Researcher: At the centre of this site is an arginine flanked by two glutamates on an edge-forming stretch of strand. The target is a carboxypeptidase regulatory-like domain-containing protein from Bacteroidales, possibly just one domain, and the binder is a nanobody.

Target: MKTSKLFTAFLAILGFQTQSCTEVEEAPDEYGCPYTTFKTNGTVQDENGNKIKGAEVNVNINVIIEREDSTGATHNDTIGQFNKASVSDKKGNYEVAMRGDGYGKFYYEVITNKDGYEPDTIRKEVQSKDLEHLKEGTWGTILKNKIDIVLKKK

Starting nanobody: DVQLVESGGGLVQAGGSLGLSCAASGTIPSNSLVGWYRQAPGKQREMVATSLGGGNLNYADSAKGRFTISRDNAKNTVYLQMNSLKPEDTAVYYCNYLKFLTRTRGKDYWGQGTQVTVSS

This is the structural model for those sequences.
């Protein structure tokens, strides 16, 4: 990605249909508006498989689109940036959910910290087709990414 | 093709406020990316604020806390409220809509711009 700064796009229209939705509502109107939720979940364990409680899992998702300039040349831009954290429970489970977008490529950076352990960073680039799709109500889609984390003791 | 027309620019004293509007001739999808960019003389066009689907807002560091992007999808209109204006905010301000060509590619549509001039 040569130009990492970042103007970025999202598309609801497939060229023949357009839905107009109010941006101020979390819930859809009578006809609904498609929306996407990024859900990242998994477990935090040590190298022996022991579950780790209290690990802070910070999920950062950059949404990347290829943009054409006026000359027809293209470059990649980050069009959205979503960041949220959660803490692993006594079973080592974590879950981070945040409203996102269904278009673009998704660059995940998951950073996990726990006292006594080396920080862990996982980086993955995926597209919508590579994630599990779950329905959320009539017009919501959950893009689920399962990311299991193994921490190494200092 | 969507046409974008900006309005609301003008001359304002430092510390003042301006509201910009961008009217679109066609429907802009509610989950699309829209934004405001600016270009000062001798500089490259830079992002000021974007709204991705209305829920993911991004601001340039120079605009944070002073500028607010919003959109009214029923009116096909995008707004930029600019408060606490500084002389360095002087620029031509452009409305932008990115139309997706595929799930991973898009094409920008630009307005013709509106001049904002902030005097000392």

How do they meet?

Modeller: Every structure here is computed, so every binding effect is a prediction rather than a measurement. Numbering runs sequentially along each chain, with no antibody scheme. The nanobody's CDR3 pairs its backbone with the target's Glu66 and Glu68, while its Asn96, Leu98 and Asp108 surround the target's Arg67. CDR1 and CDR2 reach the target's Cys21, Ile79, Phe82 and Asp101. We compare each mutant with the template, the best design so far.

Researcher: Is L52H, in CDR2, predicted to bind worse than the template?

Modeller: No, it is about equivalent. Leu52 packs against the target's Ile79 and Asp101. Histidine gives up Ile79 but hydrogen-bonds to Asp101, and in the shifted pose the binder's Tyr37 bonds to Arg67. These changes may offset each other. The template stays.

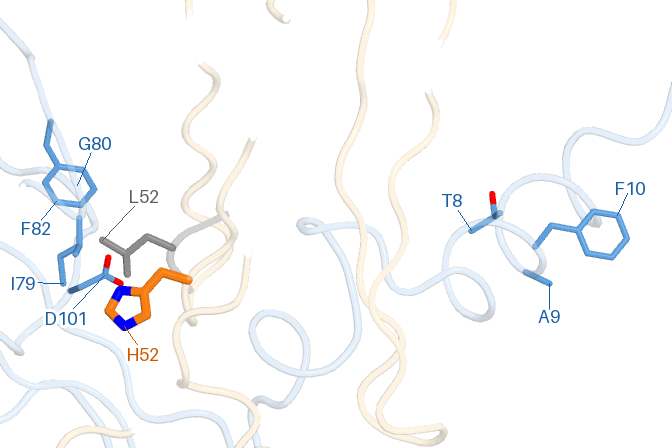
L52H near Ile79, Phe82 and Asp101, with the old side chain gray, the new one orange and target residues blue. Here and below, any dashes link polar atoms that lie close in one sampled model; only those that persist from model to model count as bonds in the text.

Researcher: Does S32D/L33D, in CDR1, bring stronger predicted binding?

Modeller: No, it weakens greatly, and no reliable pose emerges. Ser32 has no lasting contact, but Leu33 rests on the target's Ile79. A charge against that hydrophobic side chain is probably costly, though either aspartate could be responsible.

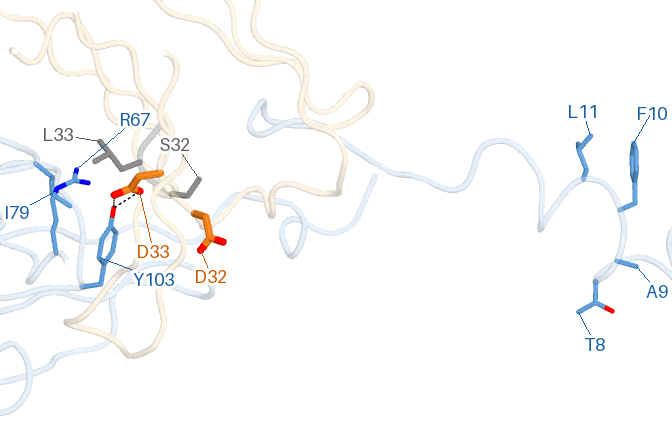
S32D/L33D near the target's Arg67, Ile79 and Tyr103.

Researcher: Is Y97W, in CDR3, expected to gain affinity?

Modeller: No, predicted affinity is essentially unchanged. The pose moves, but neither ring holds a steady contact with the target, so the extra bulk apparently has nothing to grip.

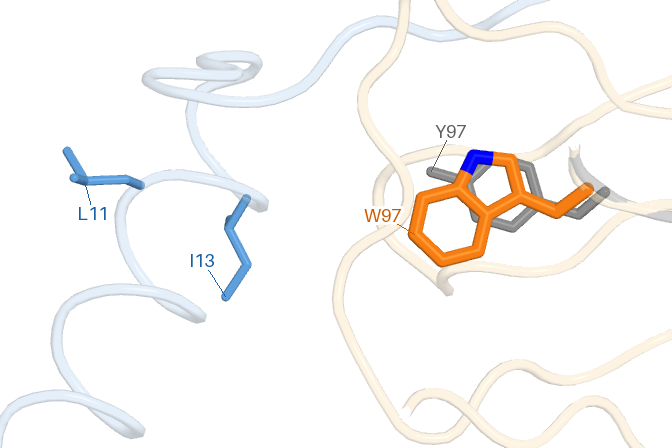
Y97W with the target's Leu11 and Ile13.

Researcher: Is T27Y/G54H worse in the predictions?

Modeller: No, it is about level. Neither original residue engages the target consistently. Tyr27 in CDR1 now lies against Gln19 and Ser20, bonding to the latter's backbone, and His54 in CDR2 bonds to Asp101. The pose shifts and the binder's Leu52 leaves Asp101. New contacts need not add up to a gain, and we keep neither mutation.

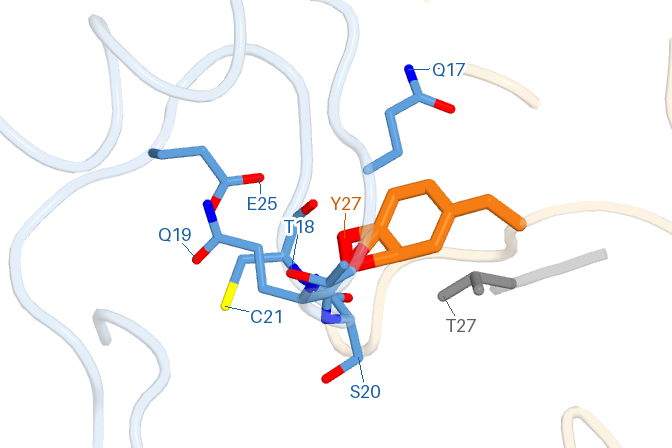
T27Y near the target's Gln19, Ser20 and Cys21.

Researcher: Does L52F strengthen modelled binding?

Modeller: No, it roughly matches the template. Despite a shift in pose, phenylalanine covers the same target residues as leucine, Ile79 and Asp101. The position seems to accept a ring without rewarding it.

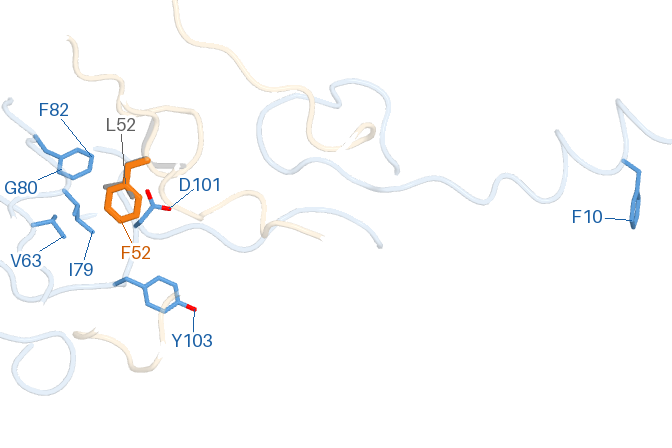
L52F near the target's Ile79, Phe82 and Asp101.

Researcher: Is S30P/R105W a predicted gain in affinity?

Modeller: No, it is a large loss, with no dependable pose. Ser30 in CDR1 touches the target's Cys21, and Arg105 in CDR3 lies on Glu66 and forms a salt bridge with Glu68. Tryptophan removes a complementary charge and proline constrains the loop, so either may do harm.

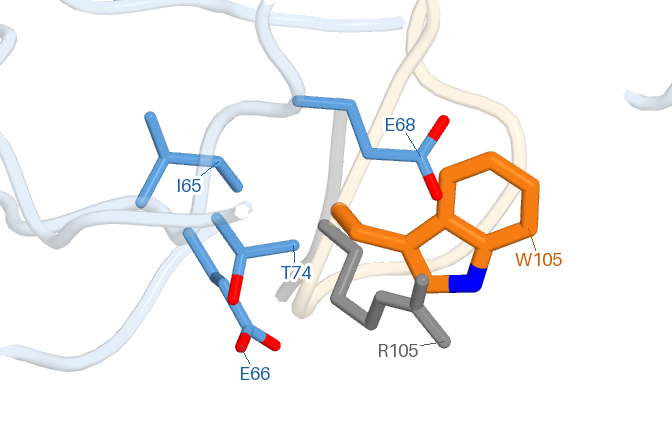
R105W laid onto the template's pose, near the target's Glu66 and Glu68.

Researcher: Is S32L/L52D expected to bind worse?

Modeller: Yes, far worse, and the complex cannot be placed with confidence. Asp52 would replace leucine's packing on the target's Ile79 and Asp101 with a negative charge beside another. Repulsion would fit the tolerance of histidine and phenylalanine here. However, Ser32 also changes, as in S32D/L33D, and could matter to CDR1's shape despite lacking steady contacts.

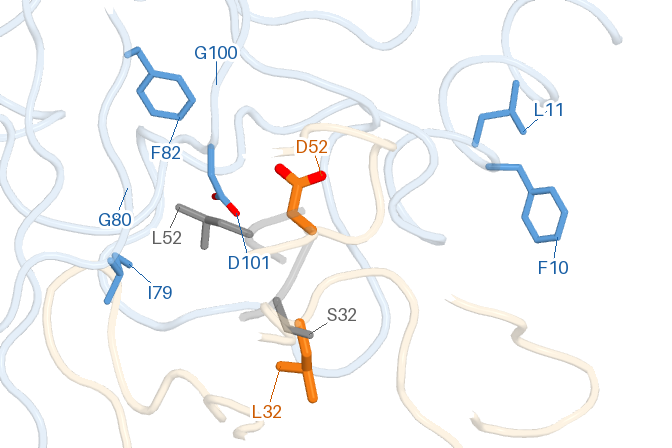
S32L/L52D near the target's Ile79, Phe82 and Asp101.

Researcher: Does F100L/R105K, in CDR3, give stronger computed binding?

Modeller: No, it is about the same. Leu100 keeps phenylalanine's contact with the target's Tyr103 but loses Ile65, while Lys105 stays on Glu66 without the Glu68 salt bridge. As the pose adjusts, the binder's Leu52 leaves Asp101, and both it and Asn31 reach Tyr103, perhaps compensating. The template is still the starting design.

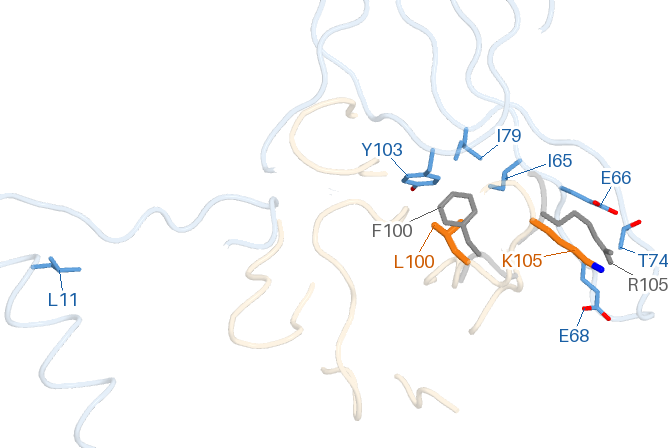
F100L/R105K near the target's Ile65, Glu66, Glu68 and Tyr103.

Researcher: Is N31D/T104V predicted to gain affinity?

Modeller: Yes, predicted affinity improves. Asn31 in CDR1 has no steady partner, whereas Asp31 packs against the target's Tyr103 and hydrogen-bonds to it in a shifted pose. In CDR3, valine retains threonine's backbone bond to Glu66 and its packing on the target's Gly104 and Lys105, and adds Gln127. A good hydrogen-bond acceptor and a similarly shaped nonpolar side chain could both help. This becomes the template.

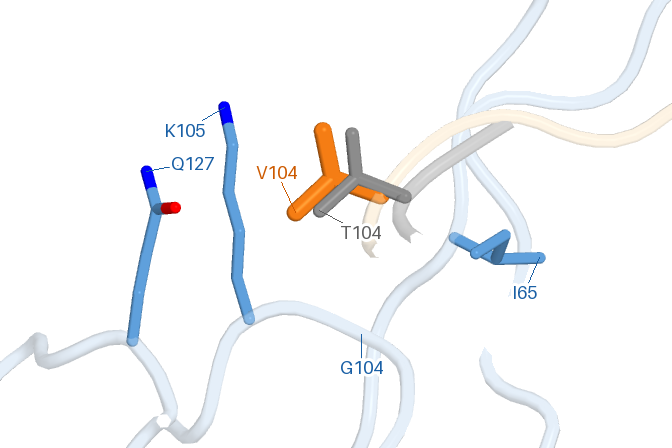
T104V with the target's Ile65, Gly104, Lys105 and Gln127.

Researcher: Is N56D/V104H worse by prediction than that template?

Modeller: Yes, much worse, without a credible pose. Asn56 in CDR2 rests on the target's Phe82, and aspartate there would bring negative charge toward the Asp101 region. Histidine may also be too bulky where Val104 fits against Gly104, Lys105 and Gln127. The effects cannot be separated.

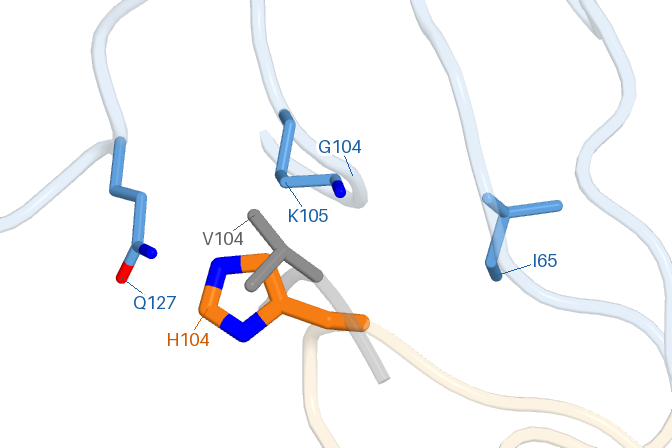
V104H with the target's Ile65, Gly104, Lys105 and Gln127.

Researcher: Does R105K/K107L, in CDR3, strengthen predicted binding?

Modeller: Yes, the modelled binding is stronger. In this template Arg105 only packs on the target's Glu66, while Lys105 also lies against Glu68 and forms a salt bridge with it. Leu107 packs on Glu68, which Lys107 merely grazes. The pose shifts, and the binder's Asp108 gains packing on Arg67, while its Leu52 and Phe100 leave Ile79. A closer fit along the strand may explain the gain, but R105K also appears in the neutral F100L/R105K, so we cannot credit it alone. Both mutations enter the template.

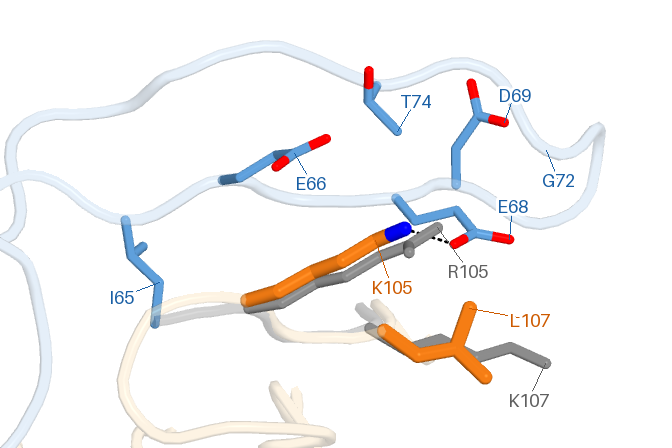
R105K/K107L near the target's Glu66, Glu68 and Asp69.

Researcher: Is G106E/D108S, also in CDR3, a computed gain in affinity?

Modeller: No, predicted affinity falls sharply, and no convincing pose remains. Gly106 makes backbone bonds to the target's Glu66 and Glu68. Asp108 packs and forms a salt bridge with Arg67, and bonds to Glu68 through the backbone. Serine cannot supply that charge, and glutamate adds bulk and negative charge beside an acidic strand.

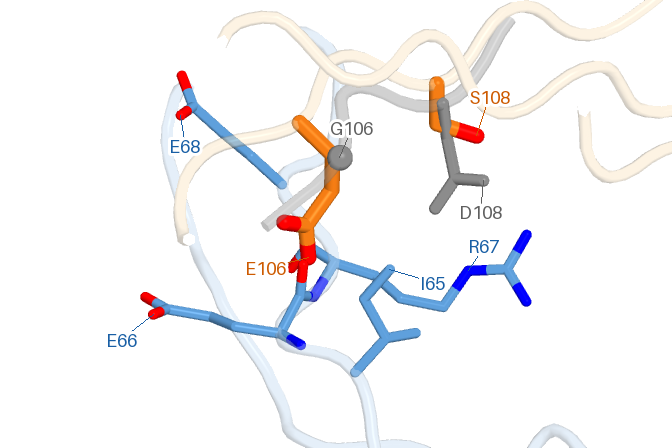
G106E/D108S laid onto the template's pose, near the target's Glu66, Arg67 and Glu68.

Researcher: Is G106M alone predicted to bind worse?

Modeller: Yes, far worse, again with no trustworthy pose. Methionine is uncharged, so repulsion is not needed to explain trouble here. The pairing with the target's Glu66 and Glu68 probably depends on glycine's small size or backbone freedom.

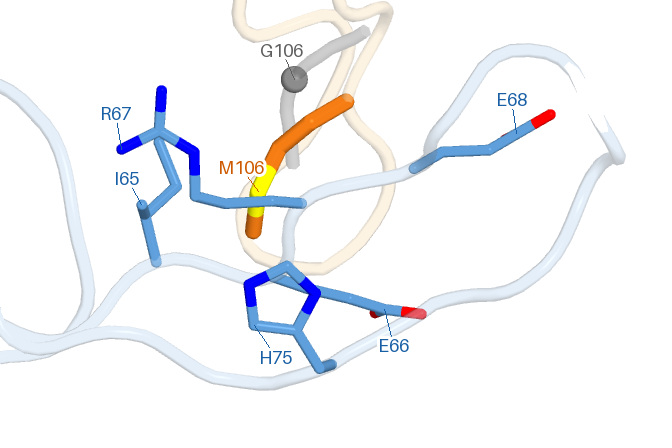
G106M laid onto the template's pose, near the target's Glu66, Arg67, Glu68 and His75.

Researcher: Does L98I, in CDR3, bring stronger modelled binding?

Modeller: No, it weakens greatly. Both isomers pack on the target's Ile65 and Arg67, but the pose moves and the binder's Asp31 loses its hydrogen bond to Tyr103. Branching nearer the backbone may disturb the loop, though the contacts do not fully explain so large a drop.

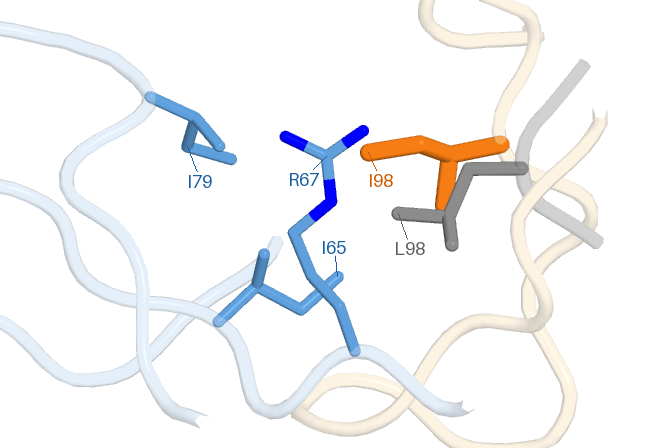
L98I with the target's Ile65, Arg67 and Ile79.

Researcher: Is G55N/L57D, in CDR2, expected to gain affinity?

Modeller: No, predicted affinity falls. Position 55 exchanges a faint touch on the target's Cys21 for faint ones on Phe82 and Arg99, and Asp57 loses leucine's packing on Thr22. In the altered pose, the binder's Leu52 gains Ile79 and Phe82, and its Asn56 gains Gly80. That apparently fails to repay the lost hydrogen bonds from Asp31 to Tyr103 and Asn56 to Asp101, or Val104's lost contact with Gln127.

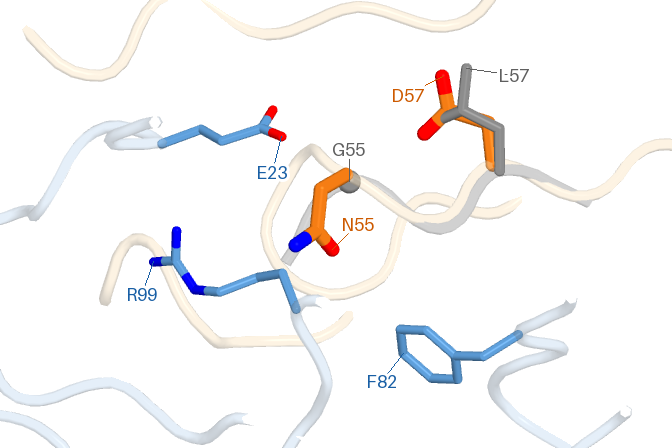
G55N/L57D near the target's Glu23, Phe82 and Arg99, with the old binder laid onto the new pose.

Researcher: Is N56R predicted to bind worse than the template?

Modeller: No, it is predicted to bind better. Here Asn56 hydrogen-bonds to the target's Asp101 and the Gly100 backbone. With a shift in pose, arginine instead packs on Phe82 and forms a salt bridge with Asp101. Its long chain and charged tip seem to suit an aromatic ring beside an acid. As a lone mutation it earns the credit, and it joins the template.

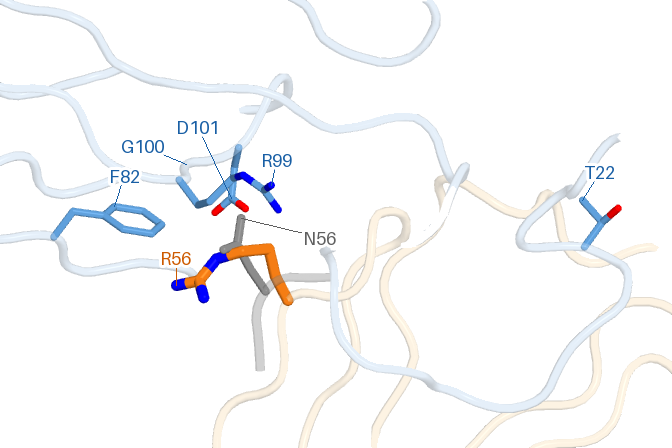
N56R near the target's Phe82, Gly100 and Asp101.

Researcher: Does F100S/L107K, in CDR3, strengthen computed binding?

Modeller: No, it weakens severely, leaving no reliable pose. Phe100 covers the target's Ile65 and Tyr103, and Leu107 lies on Glu68. Earlier templates accommodate Lys107, so the small, polar serine is the likelier cause, although it is not tested alone.

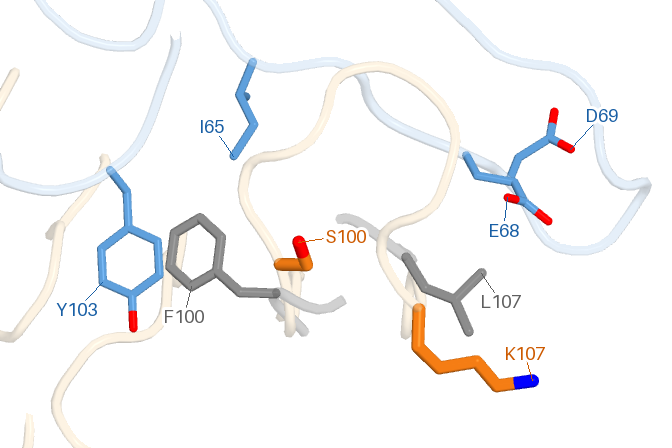
F100S/L107K laid onto the template's pose, near the target's Ile65, Glu68 and Tyr103.

Researcher: Which design is best overall?

Modeller: The one carrying N31D/N56R/T104V/R105K/K107L. It is predicted to bind far better than the start, with moderate confidence in the interface.

Its sequence: DVQLVESGGGLVQAGGSLGLSCAASGTIPSDSLVGWYRQAPGKQREMVATSLGGGRLNYADSAKGRFTISRDNAKNTVYLQMNSLKPEDTAVYYCNYLKFLTRVKGLDYWGQGTQVTVSS

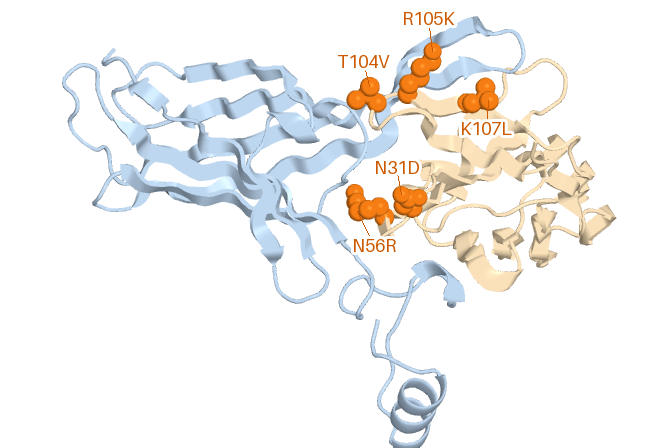
The whole final complex, with the target pale blue, the binder pale orange and side chains that differ from the start as orange spheres.

Researcher: What does this target want from a binder?

Modeller: The predictions favor a CDR3 paired backbone to backbone with the target's Glu66 and Glu68, with glycine at binder position 106. Around the target's Arg67, the best design keeps Asn96 for a hydrogen bond, Asp108 for a salt bridge and leucine specifically at 98. Position 100 seems to need a sizeable hydrophobe against Tyr103, and Leu33 covers Ile79. The binder's Arg103 holds the target's loop from Gly102 to Gly104.

They also favor arginine at 56, reaching Phe82 and Asp101, and two pairs supported only jointly: Asp31 with a compact Val104, and a positive Lys105 with Leu107 over Glu68. Extra bulk at 52 or 97 brings no predicted gain. They argue against bulky side chains at 106 and isoleucine at 98 and, less certainly because those mutations come in pairs, against acids at 33, 52, 56 or 57, a small polar residue at 100, and removing the charges at 105 or 108.